# Nanobody variants against a YrrS family protein

Target, a YrrS family protein from the Bacillus cereus group: QEKGSQTNPSWKPIGTEQGAKPEMKFKEGTVDWSEMKKAISYAVDVPESQLIFDFIGNNGNNKAYGNVRDKQSNKKYKVNIDWVENQGWKPASVQVVK

Starting nanobody, numbered sequentially rather than by an antibody scheme: QVQLQESGGGLVQAGGSLRLSCAASGTDKDIRTMGWYRQAPGKERELVASITYFGSTNYADSVKGRFTISRDNAKNTVYLQMNSLKPEDTAVYYCAVRESFYYSGGKPKYYWGQGTQVTVSS

All structures and outcomes here are computed predictions, and none has been tested experimentally.

1. D30F+F101Y ranks worse than the starting design, which remains the parent (the best design so far). In the parent, CDR1 residue D30 rests against target S10, while CDR3 residue F101 lies on target D45 and P47 and forms a backbone hydrogen bond to D45. The swaps replace a charge with a ring and add a hydroxyl to another ring. The variant cannot be placed reliably, so contacts do not explain the decline.

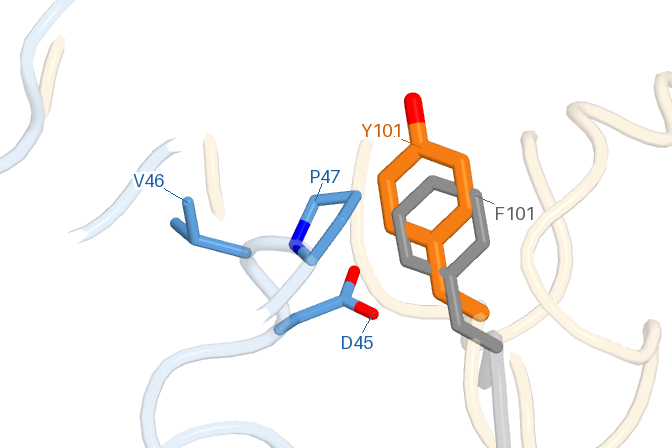
F101Y beside target D45 and P47, with the old side chain in gray, the new one in orange and target residues in blue. Each close-up shows one of several predicted models, with close polar atoms joined by dashes; the text follows the consensus of the predictions, so the two can differ.

2. With F101N+Y102T, the modelled interaction gets much weaker. The parent's Y102 sits against target I14 and Y42 and hydrogen bonds to the I14 backbone, next to the F101 contacts with target D45 and P47. Both CDR3 rings give way to small polar side chains, and no dependable binding position emerges. Lost nonpolar surface is a likely cause, though the two swaps cannot be separated.

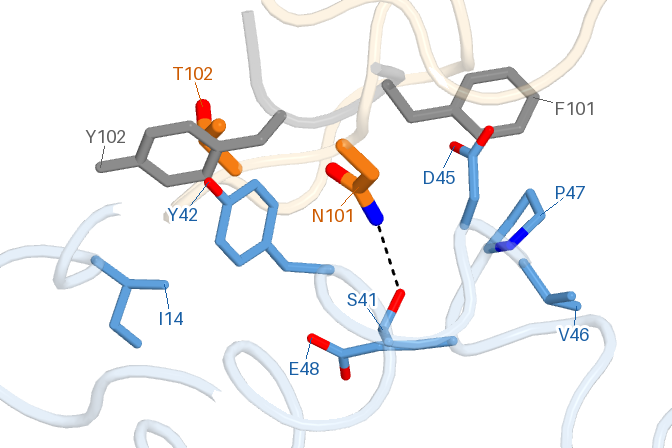
F101N and Y102T with target I14, Y42, D45 and P47.

3. Y53L+S56N is expected to be a far weaker binder than the parent. These CDR2 swaps remove the ring that meets target N8 and the serine hydroxyl that hydrogen bonds to target K75. Leucine lacks tyrosine's flat face, and asparagine holds its polar groups farther out than serine. Either could spoil the fit, but the variant's placement is too uncertain to tell.

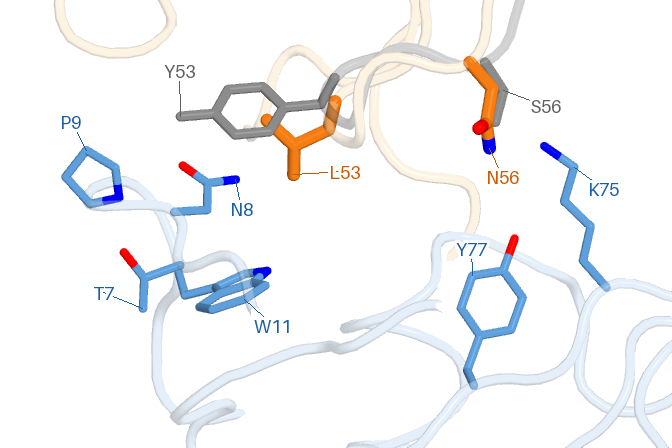
Y53L and S56N near target N8 and K75.

4. F54Y+Y102D ranks far worse. In the parent, F54 of CDR2 nestles among target Q6, T7, W11 and V94, and Y102 covers target I14 and Y42. The variant has no reliable pose. One swap only adds a hydroxyl, whereas the other puts a short, charged group where a ring meets largely nonpolar side chains, making Y102D the likelier cause on chemical grounds.

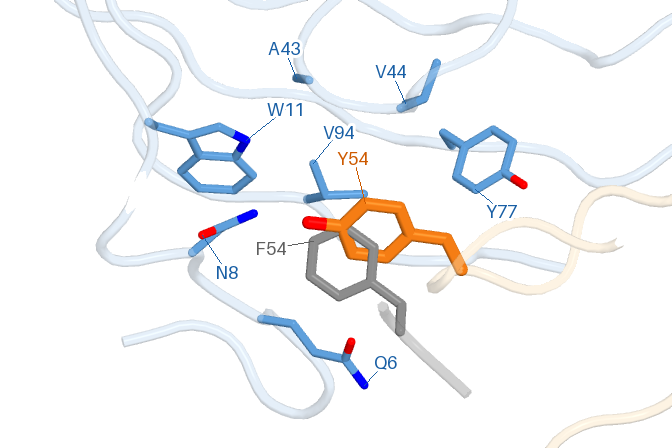
F54Y among target Q6, W11, A43 and V94.

5. R98Y+F101Y makes the modelled interaction much weaker. The parent's R98, in CDR3, forms a salt bridge with target D45, the same residue that binder F101 touches. Tyrosine at 98 cannot supply the positive charge, while tyrosine at 101 keeps a ring. Losing the charge pair is a plausible explanation, although the new contacts cannot be established.

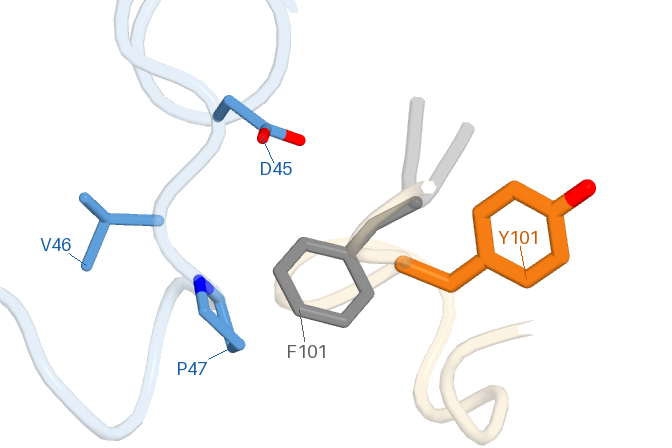
F101Y near target D45 and P47, with the variant laid onto the earlier design's pose.

6. The Y53N+Y102H variant ranks far below the parent. It gives up two tyrosines, one against target N8 and the other against target I14 and Y42, and finds no convincing position on the target. Histidine is still aromatic, but it is smaller and more polar than tyrosine and may cover I14 poorly. The shorter side chain at 53 could contribute as well.

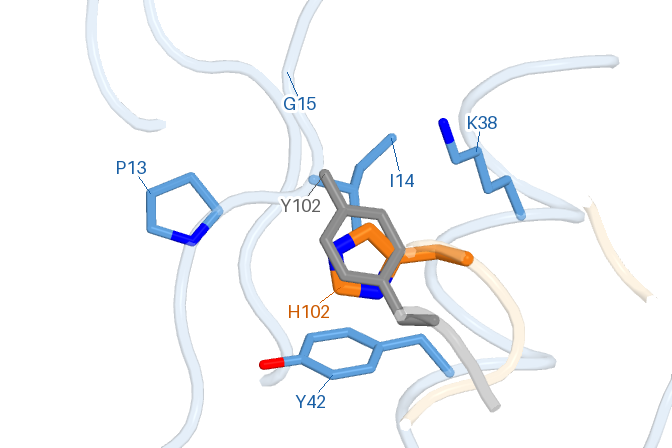
Y102H beside target I14, K38 and Y42.

7. For F54L+R98Y, predicted binding is much weaker. Leucine keeps position 54 nonpolar but removes the ring that lies against target W11 and V94, and R98Y again takes away the salt bridge to target D45. No trustworthy complex results. Both variants carrying R98Y fare badly, which suggests that the arginine matters, although neither changes it alone.

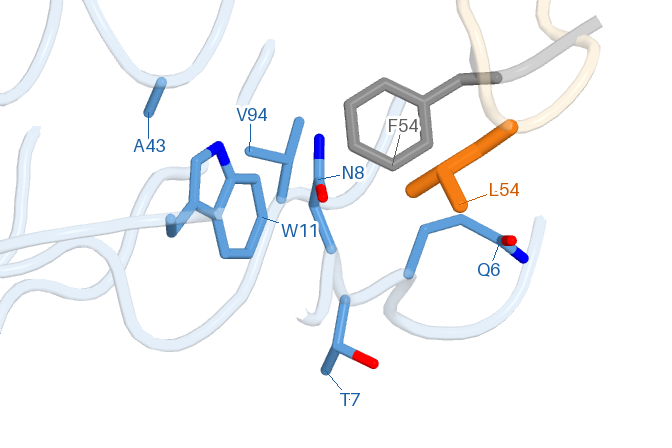
F54L with target Q6, W11 and V94.

8. R32K+Y103R ranks far worse than the parent. R32 in CDR1 hydrogen bonds to the backbone of target Y42 and A43 and leans on D45, while Y103 in CDR3 only grazes target K12 and Y42. Lysine keeps the charge at 32 but lacks arginine's spread of hydrogen bond donors, and arginine at 103 might repel target K12. With no reliable placement, both ideas remain conjecture.

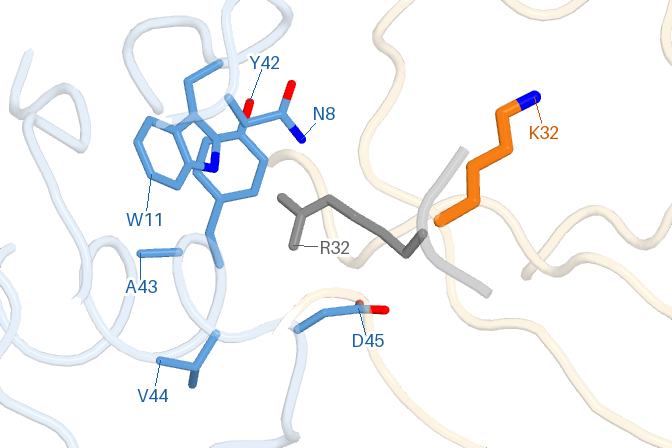
R32K next to target Y42, A43 and D45.

9. Y53L+F54A is expected to bind much more weakly. The parent's neighbouring CDR2 rings together cover target Q6, T7, N8, W11 and V94. Both disappear, leaving just a methyl group at 54, and the binding position becomes uncertain. The smaller side chains probably cannot fill this patch.

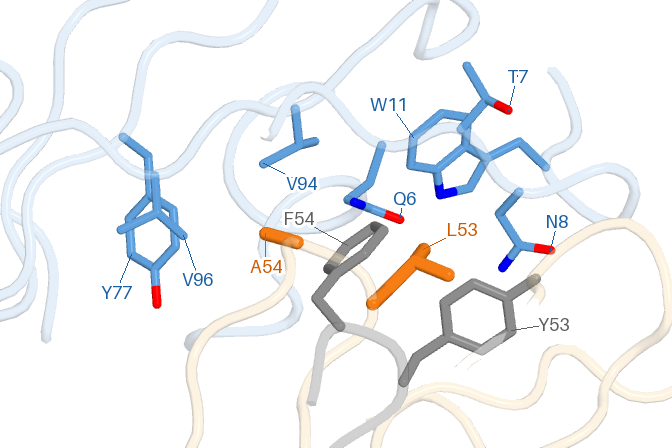
Y53L and F54A among target Q6, N8, W11 and V94.

10. With S56V+Y102F, the modelled interaction gets stronger, and this variant becomes the parent. V56 trades serine's hydrogen bond to target K75 for packing against K75 and V96. F102 gives up the bond to the target I14 backbone, keeps its contacts with I14 and Y42, and adds K38. Binder S100 also gains a hydrogen bond to target D45. Neither hydroxyl appears essential, perhaps because these sites, including the carbon chains of the lysines, accept nonpolar partners.

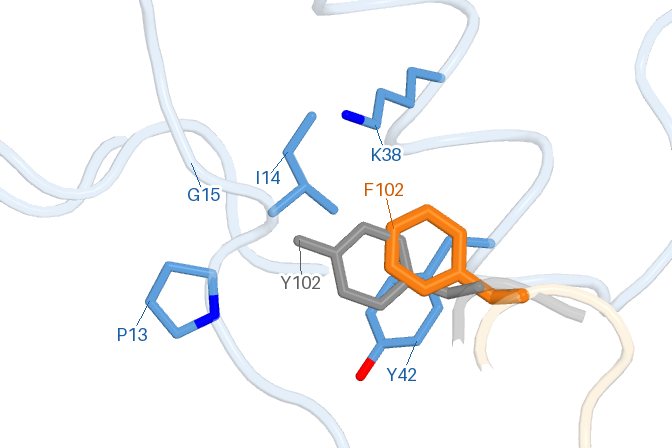
Y102F beside target I14, K38 and Y42.

11. F54Y+F101Y ranks better, and both swaps are carried forward. Y54 keeps target Q6 and V94, exchanges W11 for V44 and V96, and hydrogen bonds to the A43 backbone, while its own backbone bond to Q6 goes. Y101 makes the same contacts with target D45 and P47 as phenylalanine. Elsewhere, binder Y53 gains a bond to the target T7 backbone, V56 leaves target V96, and S100 loses its bond to D45. The new hydroxyl at 54 is a plausible source of the gain, though it is not tested alone.

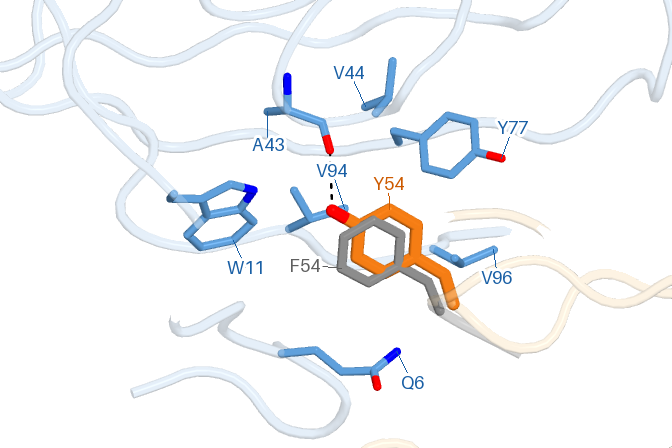
F54Y with target Q6, A43, V44, V94 and V96.

12. D30F+R32H is expected to be a stronger binder and takes over as parent. Where D30 only brushes the target, F30 lies against N8, W11, Y42 and A43. H32 replaces arginine's bonds to the target Y42 and A43 backbone with bonds to the V44 backbone and D45. Binder D28 gains a salt bridge to target K12, and Y53 engages target T7 and N8 more closely, though Y54 leaves V44. D30F also appears in variant 1, so its value may depend on its neighbours, perhaps on a smaller residue at 32.

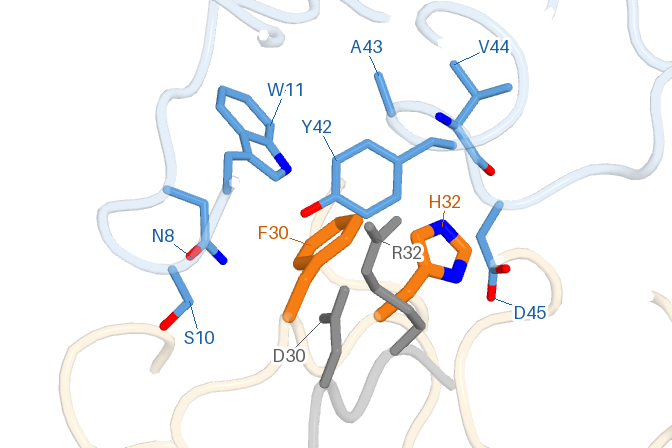
D30F and R32H among target W11, Y42, A43, V44 and D45.

13. After D28Y+Y103G, the modelled interaction is much weaker. The CDR1 swap removes the charge that pairs with target K12, and the CDR3 swap deletes a ring that in this parent rests on target Y42. Glycine may also loosen the loop. The variant cannot be positioned with confidence, so the share of each swap is unknown.

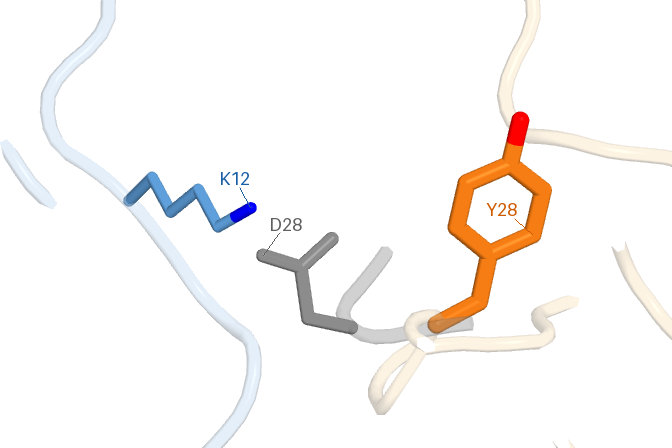
D28Y near target K12, with the variant superimposed on the earlier design's pose.

14. Y54K+F102Y ranks far worse. The parent's Y54 touches target Q6, W11, V94 and V96 and bonds to the A43 backbone, while F102 lies on target I14, K38 and Y42. The variant's contacts are uncertain. Since the starting design accommodates tyrosine at 102, suspicion falls mainly on placing a charged, flexible lysine in the largely nonpolar site of residue 54.

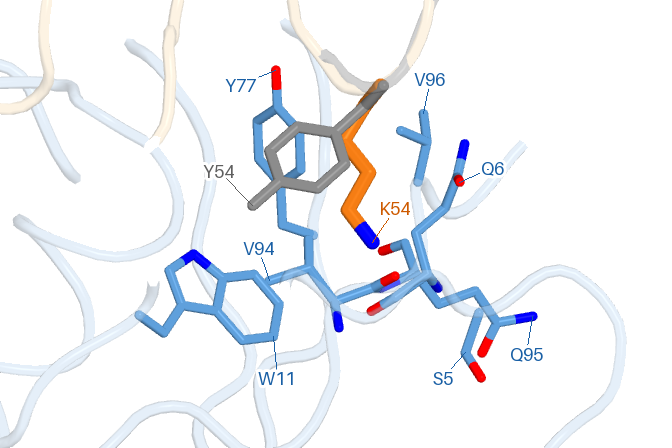
Y54K near target Q6, W11, V94 and V96, with the variant laid onto the earlier design's pose.

15. A much weaker binder is predicted for K29F+Y54F. In CDR1, K29 only skims target S10 and K12, and F29 finds no lasting contact. F54 keeps target Q6, W11 and V94 and gains a backbone bond to K3, but loses V96 and the bond to A43. The binder also loses the D28 salt bridge, the F30 contact with target A43 and the H32 bond to target D45. This fits a role for the Y54 hydroxyl, although K29F may itself disturb CDR1.

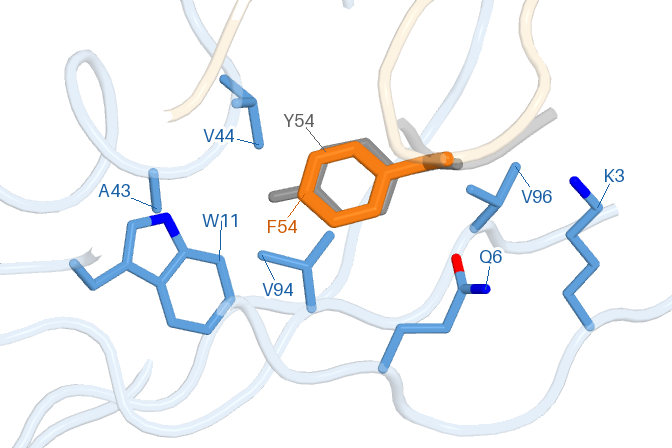
Y54F with target K3, Q6, W11, A43 and V94.

16. Y54L+S100A ranks far below the parent. L54 reaches only target Q6 and V94, and A100 cannot make the hydrogen bond to target D45 that S100 has regained in this parent. Binder Y53 takes up target W11 and the A43 backbone, and Y103 bonds to target Y42, but F30 leaves A43 and H32 loses both its hydrogen bonds. The rearrangement apparently fails to make up for the missing ring and hydroxyls.

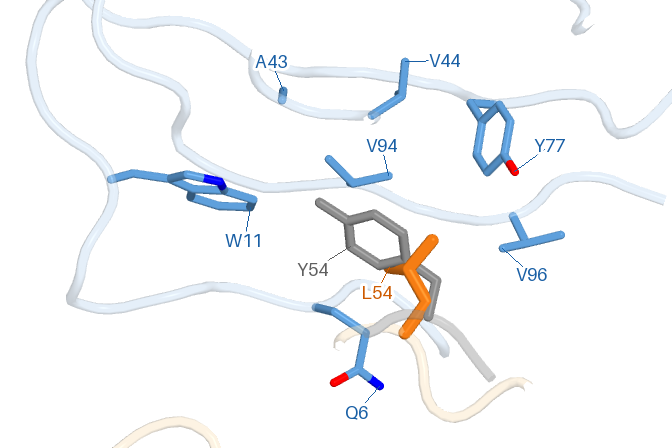
Y54L among target Q6, W11, A43, V94 and V96.

17. F30P+V56S ranks about the same, and the parent is kept. P30 still meets target W11 and Y42, with S10 in place of N8 and A43, and S56 rests on target K75 as valine does. Binder Y103 gains a bond to target Y42, while the H32 bond to D45, the Y53 bond to N8 and the Y54 contact with W11 go. Both positions seem tolerant, unless the two swaps offset each other.

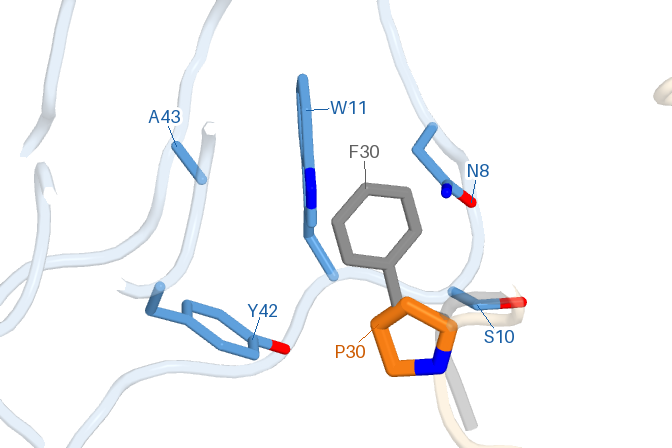
F30P beside target S10, W11 and Y42.

18. With D28N+H32N, the modelled interaction gets stronger, and both swaps are kept. N28 gives up the salt bridge to target K12 and only grazes S10. N32 still touches and hydrogen bonds to target D45 but no longer reaches V44. Binder F30 also loses target A43, and Y53 its bond to N8. Asparagine may be an easier fit beside D45, but the contacts are mostly losses and do not explain the gain.

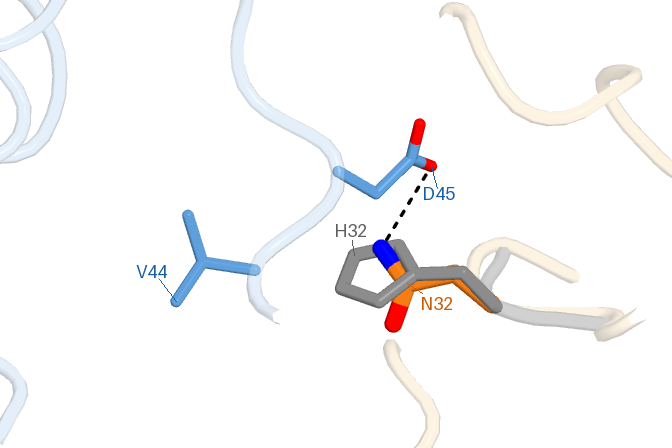
H32N with target V44 and D45.

Variant 18 is the best design overall. It carries D28N+D30F+R32N+F54Y+S56V+F101Y+Y102F, ranks far better than the start and has a confidently predicted interface.

Final sequence: QVQLQESGGGLVQAGGSLRLSCAASGTNKFINTMGWYRQAPGKERELVASITYYGVTNYADSVKGRFTISRDNAKNTVYLQMNSLKPEDTAVYYCAVRESYFYSGGKPKYYWGQGTQVTVSS

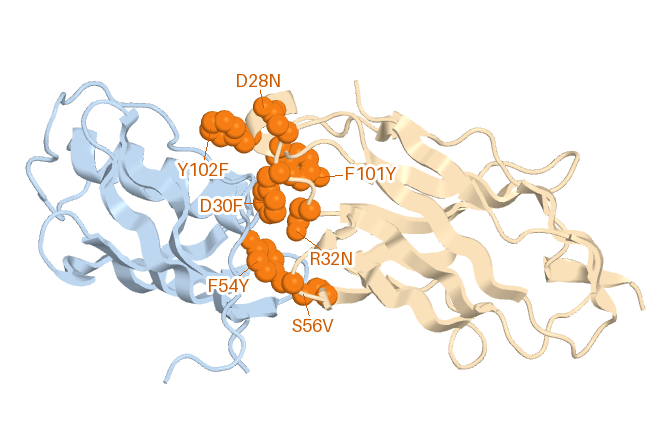
The final complex, with the target in pale blue, the binder in pale orange and side chains that differ from the start as orange spheres.

The predictions favor a binder that sets aromatic rings on several patches of this target and surrounds target D45 with polar partners. Because every variant pairs two swaps, the preferences at single positions are inferences.

In CDR2, the favored residue at 54 is tyrosine, which covers target Q6, W11, V94 and V96 and bonds to the A43 backbone, with binder Y53 alongside on target T7 and N8. In CDR3, position 102 suits phenylalanine against target I14, K38 and Y42, and 101 accepts tyrosine or phenylalanine over target D45 and P47. Target D45 takes a salt bridge from binder R98 and hydrogen bonds from S100, the backbone of 101 and a compact polar residue at 32, with asparagine in the best design. There is more freedom at 30, where phenylalanine or proline meets target W11 and Y42, and at 56, where valine or serine meets target K75. A negative charge at 28 appears dispensable.

The predictions disfavor designs with an aliphatic or charged residue at 54, a smaller polar residue at 102, tyrosine in place of R98, or no ring at 53, 101 or 103.